Nanobody designs against a toxin from Cnuibacter physcomitrellae

The nanobody covers a patch of this toxin where a helix near the end of the chain lies beside short strands and their adjoining loops. The sequence shown may be only one domain of the protein.

Target: MGRTYWVQSAAKHGVAREDVMHVVDRPELVIRDFDPPRPPSTGRVDLYVGHTADGTLLEVLLDVDAVAERVTVFHAMPLRRSIAERAIRMARERQ

Starting nanobody: QVQLQESGGGLVQAGGSLRLSCAASRSLPIGSSMNWYRQPPGMQRELVATISFNGRTNYADSVKGRFTISRDRARNTVYLQMNSLKPEDTGVYYCNARLSLSAFGLSVDYWGQGTQVTVSS

Numbering runs sequentially along each chain, with no antibody scheme. All structures and binding outcomes here are computed predictions, not measurements. Each design is compared with the working design, the best so far, which at first is the starting nanobody. Mutations always refer to the binder.

1. N54Q+L99K+F104R. In CDR2, N54 rests against target R26. In CDR3, L99 meets target L29, and F104 lies on target L79, R81 and A84. Predicted affinity decreases sharply, and the model finds no reliable placement for the binder. Two hydrophobic side chains become positive, one beside a target arginine, which is a plausible cause, although no mutation is tested alone.

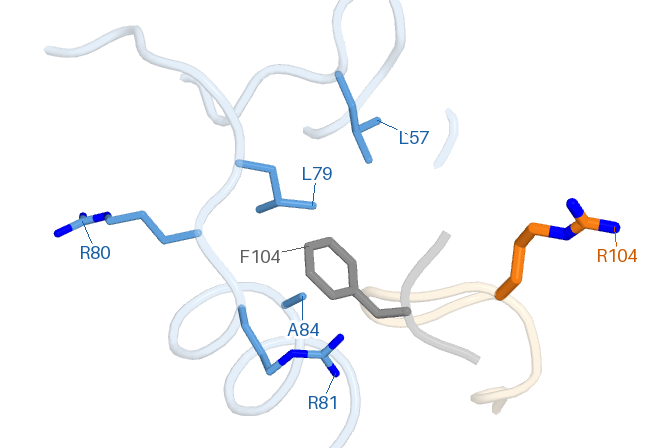
F104R near target L57, L79, R80, R81 and A84, with the old side chain gray, the new one orange and target residues blue. The close-ups each come from a single predicted structure, whose polar contacts are dashed; only those that persist from model to model count as bonds in the text.

2. L106N. This CDR3 leucine sits on the target helix at A84, E85 and I88. The mutation is expected to hurt badly, leaving no dependable bound structure. Asparagine is similar in size but polar, so the site probably needs a nonpolar partner.

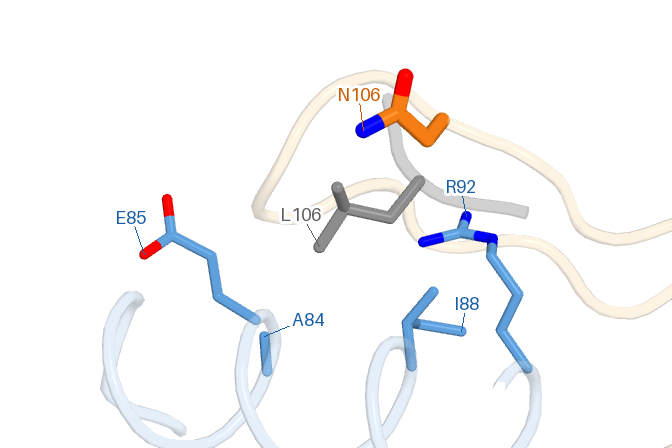
L106N with target A84, E85, I88 and R92.

3. F104G. The ring being removed covers target L79, R81 and A84. This design is expected to be a much weaker binder, and its position on the target is unresolved. Glycine offers no side chain for packing and may also loosen the loop.

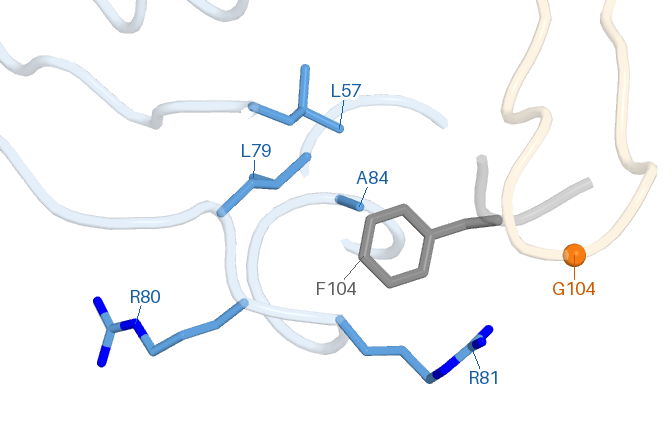
F104G with target L79, R80, R81 and A84.

4. I30P+S100T+A103I. In CDR1, I30 lies against target V30 and shares a backbone hydrogen bond with it. In CDR3, S100 grazes target E28, and A103 grazes target L57. The combination is predicted to be harmless but no improvement, so the working design stays. The binder shifts: P30 only brushes target E28, T100 has no lasting contact, and I103 remains marginal. Proline lacks a backbone NH to donate, but new contacts from binder P29, V108 and D109 to target E28, A91 and Q95, respectively, may offset the lost bond.

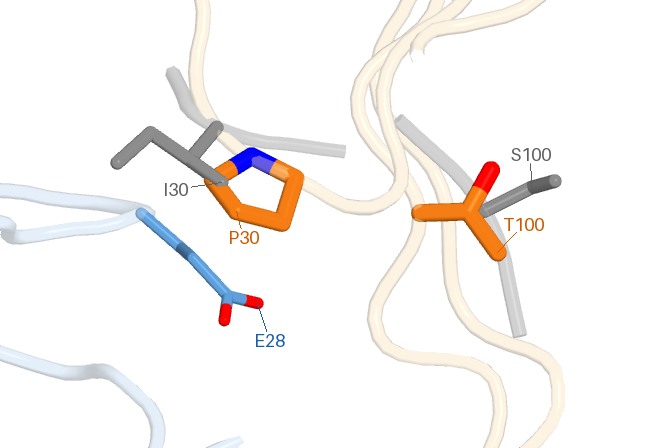
I30P and S100T with target E28.

5. G31N+F104W+L106V. G31 in CDR1 skims target P27, E28 and L29, while F104 and L106 cover target L79 and the helix. Predicted affinity falls steeply, with no trustworthy complex to inspect. Tryptophan may be too bulky, valine too short, or glycine's flexibility needed; these possibilities cannot be separated.

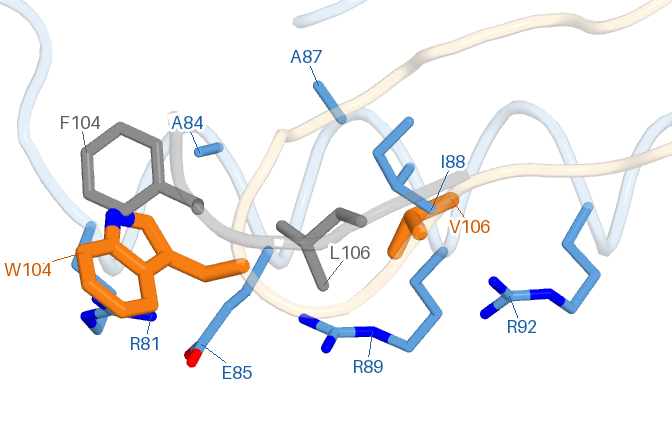
F104W and L106V with target R81, A84, E85 and I88.

6. S100R. The serine makes only glancing contact with target E28. The mutation is expected to hurt, and the binding mode becomes uncertain. Although arginine could in principle pair with that glutamate, its bulk or charge may sit poorly on this arginine-rich target.

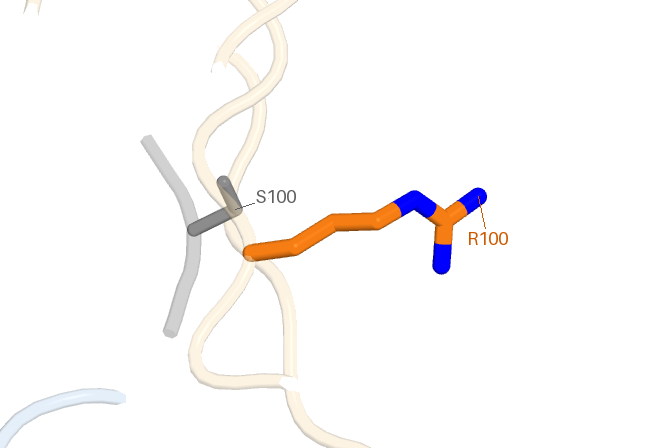
Close-up of binder mutation S100R.

7. L99I+L101S+Y110D. In CDR3, L99 touches target L29, L101 nestles among target L29, V49, L79, A84 and I88, and Y110 leans on target Q95. Together the mutations are predicted to be very harmful, and no credible arrangement emerges. Putting a small polar serine in that hydrophobic hollow is a likely contributor, though the other two may also matter.

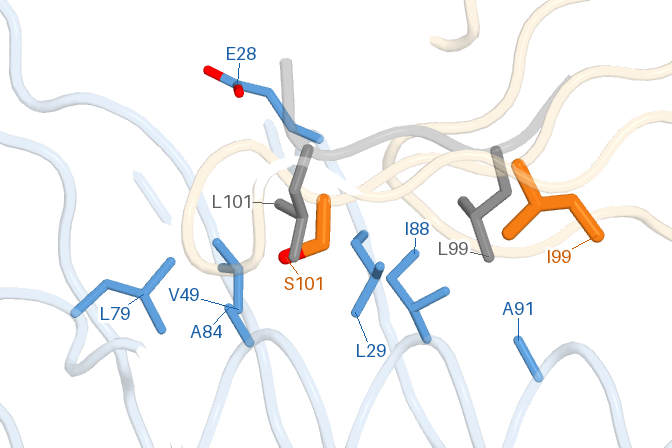
L101S and L99I with target L29, V49, L79, A84 and I88.

8. I30L+L99F+A103E. I30 holds target V30, L99 touches target L29, and A103 sits at the edge of target L57. Predicted affinity increases, and this becomes the working design. F99 spans target E28, L29 and I88, while L30 moves to target P27 and E103 lightly touches target L57 and R81. Binder P29 now meets target L29, which L101 leaves. Backbone hydrogen bonds form from binder G31 to target E28 and from F104 to target R81. The larger ring plausibly bridges strand and helix, but the credit belongs to the set.

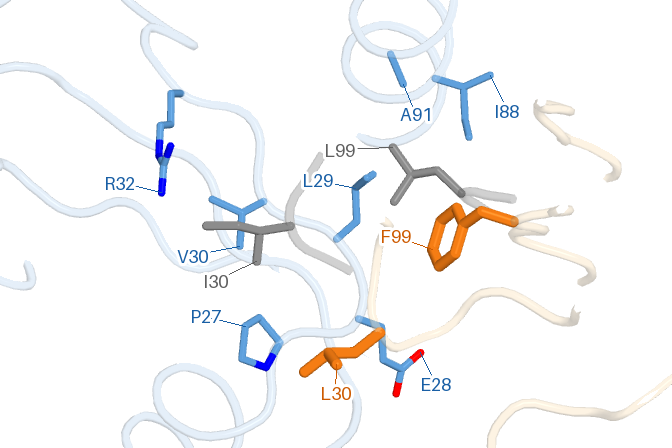
L99F and I30L with target P27, E28, L29, V30 and I88.

9. L30I+G55D+F99L. L30 rests on target P27, G55 in CDR2 has no regular contact, and F99 bridges target E28, L29 and I88. The result is expected to be a weaker binder. I30 returns to target V30, L99 reaches only target L29, and D55 finds no partner. The backbone bonds from G31 to target E28 and D109 to target Q95 disappear. Since E103 remains, the comparison suggests that L30, F99 or both matter, although G55D clouds it.

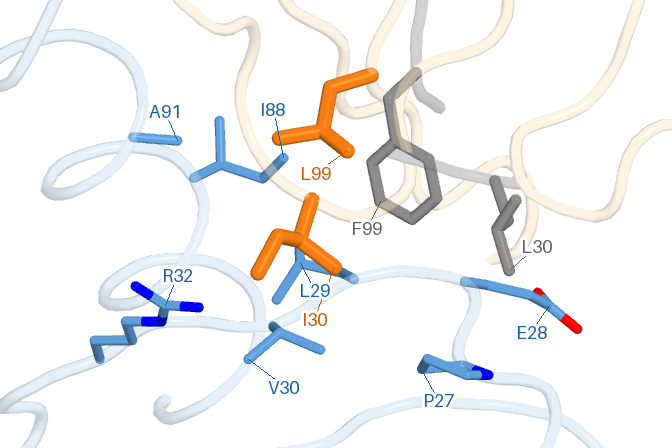
F99L and L30I with target P27, E28, L29, V30 and I88.

10. Y110L. The tyrosine lies against target Q95. Replacing it is predicted to be strongly harmful. L110 keeps no stable contact and the binder shifts, separating F99 from target I88 and breaking the bond from G31 to target E28. The ring may help orient the whole binder.

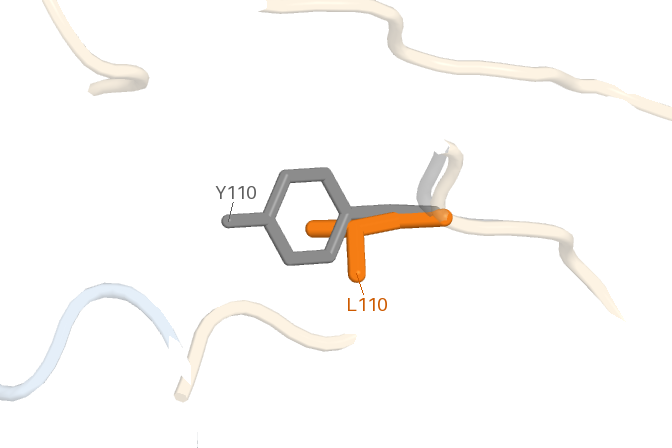
Close-up of binder mutation Y110L.

11. F99W+Y110L. F99 covers target E28, L29 and I88, and Y110 contacts target Q95. A large decrease in affinity is predicted, and the model cannot settle on a complex. Y110L fares badly alone, so this shows only that tryptophan does not rescue it.

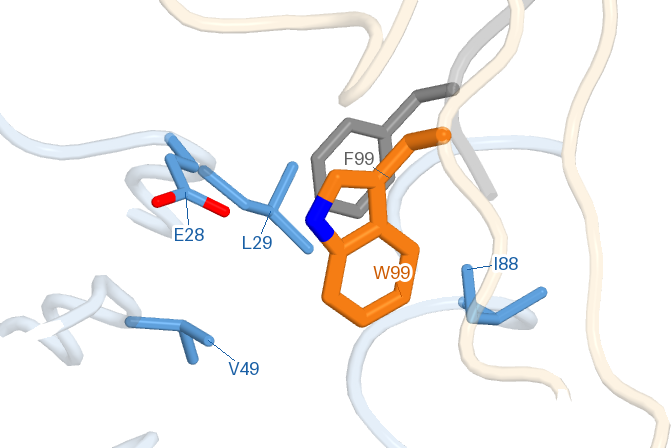
F99W with target E28, L29, V49 and I88.

12. P29L+F99L+F104Y. Binder P29 in CDR1 touches target L29, F99 links strand and helix, and F104 covers target L79, R80, R81 and A84. This design is expected to be a far weaker binder. The leucine at binder position 29 loses touch, and L99 retains only target L29. Y104 hydrogen-bonds to the backbone of target L79 but loses the backbone bond to R81, while binder G31 switches its bond from target E28 to P27. The added hydroxyl bond apparently cannot offset the lost packing.

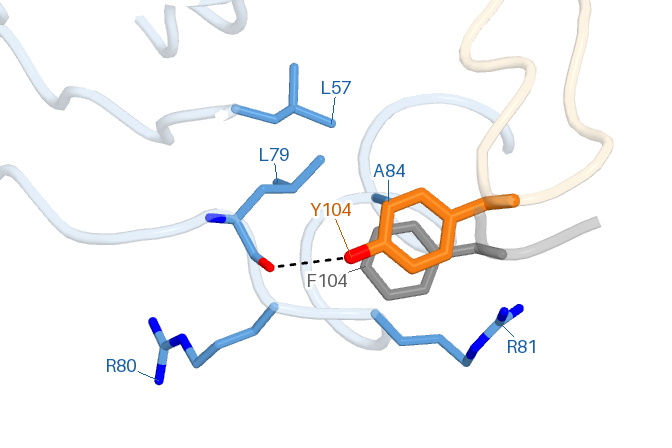
F104Y with target L79, R80, R81 and A84.

13. L106I. The leucine contacts target A84, E85 and I88. Its isomer is expected to hurt severely, and no convincing docked structure results. Isoleucine is just as hydrophobic but branches nearer the backbone, like the valine in design 5. Together with L106N, this suggests that both shape and nonpolar character count.

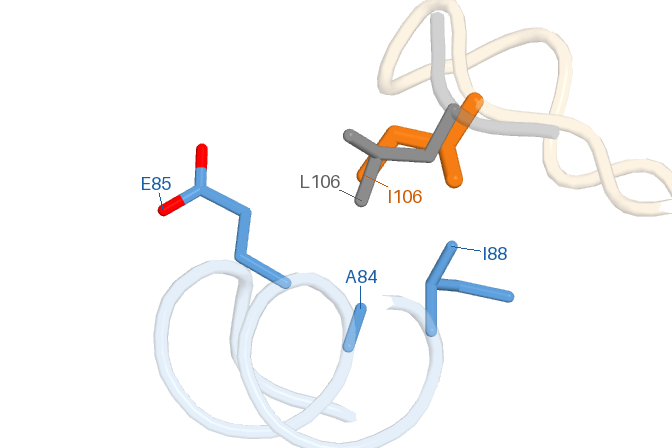
L106I with target A84, E85 and I88.

14. D109Y. This CDR3 aspartate hydrogen-bonds through its backbone to target Q95. Predicted affinity decreases greatly. Y109 keeps that bond, but the one from binder G31 to target E28 is lost. The contacts explain little of this; an altered loop shape or the loss of negative charge could contribute.

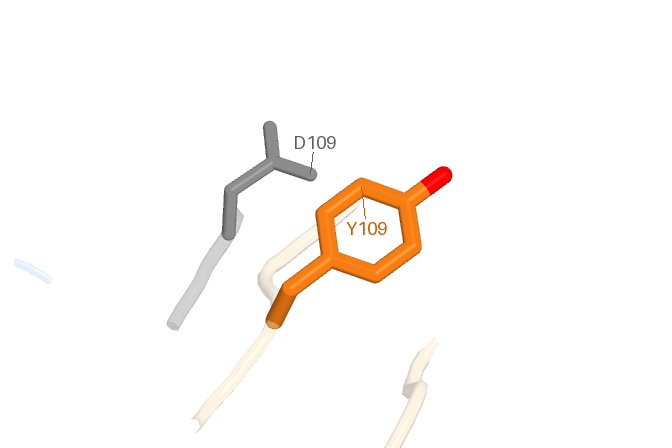
Close-up of binder mutation D109Y.

15. S27Q+S32A. Neither CDR1 serine touches the target consistently. The pair is expected to help, and the working design takes both mutations. Q27 and A32 also stay clear of the target, and binder V108 loses contact with target A91. The contacts do not account for the gain, which may come from loop conformation.

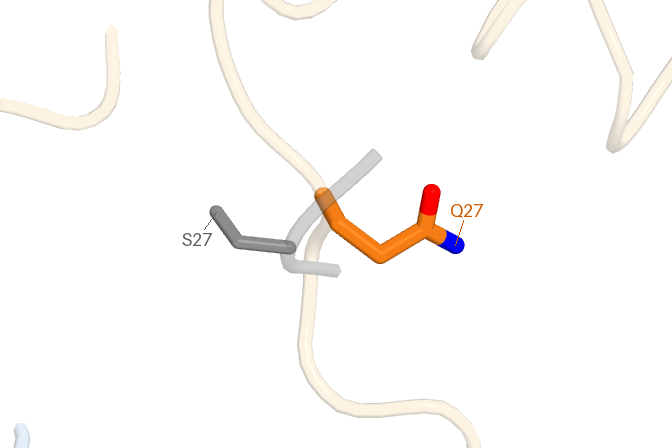
Close-up of binder mutation S27Q.

16. F104G. In the working design, F104 covers target L79, R80, R81 and A84, with a backbone bond to R81. The mutation is again predicted to be very harmful, leaving the binder without a well-defined position. The improvements elsewhere apparently cannot replace this ring.

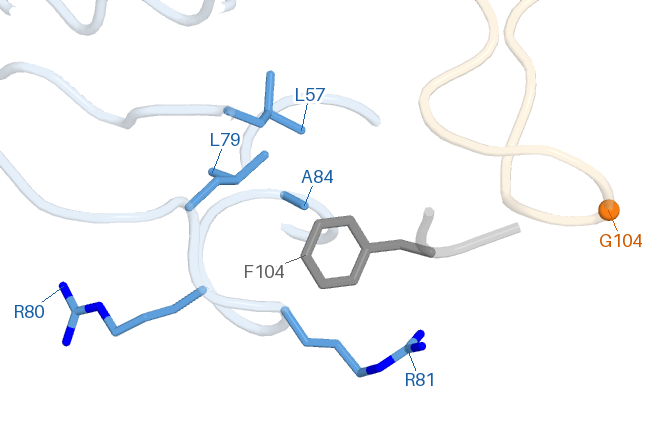
F104G with target L57, L79, R80, R81 and A84.

17. F99D. The phenylalanine lies across target E28, L29 and I88. The design is expected to be a much weaker binder, and its docking is unreliable. Aspartate probably strips away hydrophobic packing while placing a negative charge near target E28.

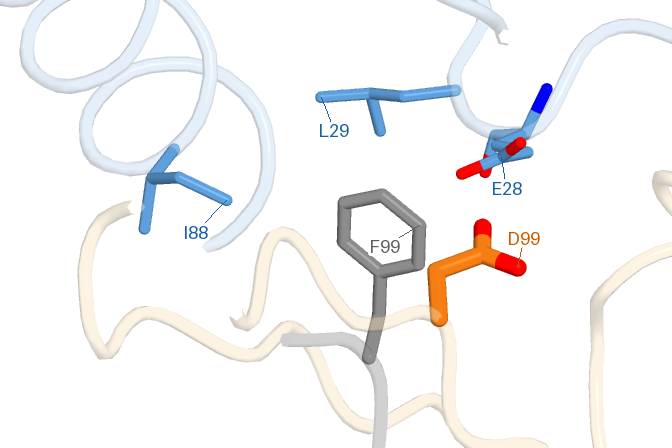
F99D with target E28, L29 and I88.

18. L28I. Binder L28 in CDR1 has no persistent contact with the target. Predicted affinity increases substantially, and this becomes the working design. I28 makes no lasting contact either, but binder V108 gains target I88 and A91, while Q1 leaves target Q95 and L30 no longer rests on target P27. The effect is probably indirect, with the new branching adjusting CDR1 and the way the binder sits.

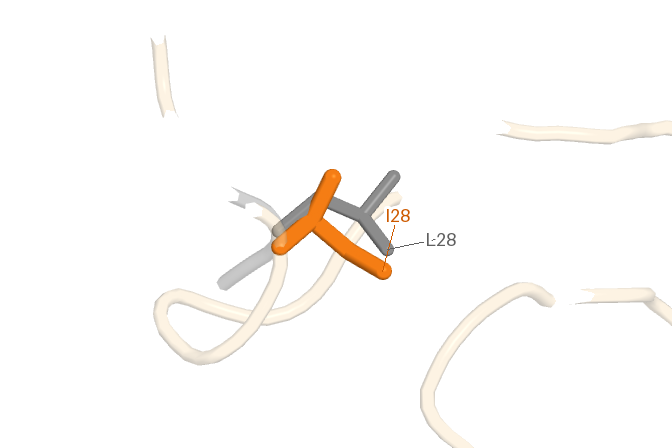
Close-up of binder mutation L28I.

The best design overall is design 18, carrying S27Q+L28I+I30L+S32A+L99F+A103E. It is expected to be a far stronger binder than the start, and its interface is modelled with confidence.

Final nanobody: QVQLQESGGGLVQAGGSLRLSCAASRQIPLGASMNWYRQPPGMQRELVATISFNGRTNYADSVKGRFTISRDRARNTVYLQMNSLKPEDTGVYYCNARFSLSEFGLSVDYWGQGTQVTVSS

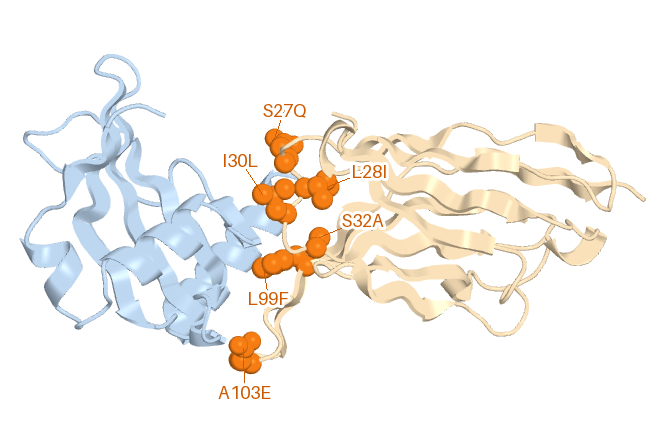
The final complex, with the target pale blue, the binder pale orange and side chains that differ from the start as orange spheres.

For this target, the predictions favor a hydrophobic CDR3 fitted along the helix and neighboring strand. Binder F99 bridges target E28, L29 and I88, and L101 sits among target L79, A84 and I88. F104 covers target L79 to R81 and A84, while L106 fits target A84, E85 and I88. Farther along, V108 meets target I88, A91 and R92, and Y110 rests on target Q95. Single mutations most directly support phenylalanine at 99 and 104, leucine at 106, aspartate at 109 and tyrosine at 110.

Backbone hydrogen bonds complete the modelled interface, running from binder L30 and G31 to target E28, F104 to target R81, S107 to target R92, and D109 to target Q95. The predictions also favor I28 and the Q27 and A32 pair in CDR1, despite their lack of direct contact. They argue against charge at 99, arginine at 100, glycine at 104, a polar or beta-branched residue at 106, tyrosine at 109 and leucine at 110.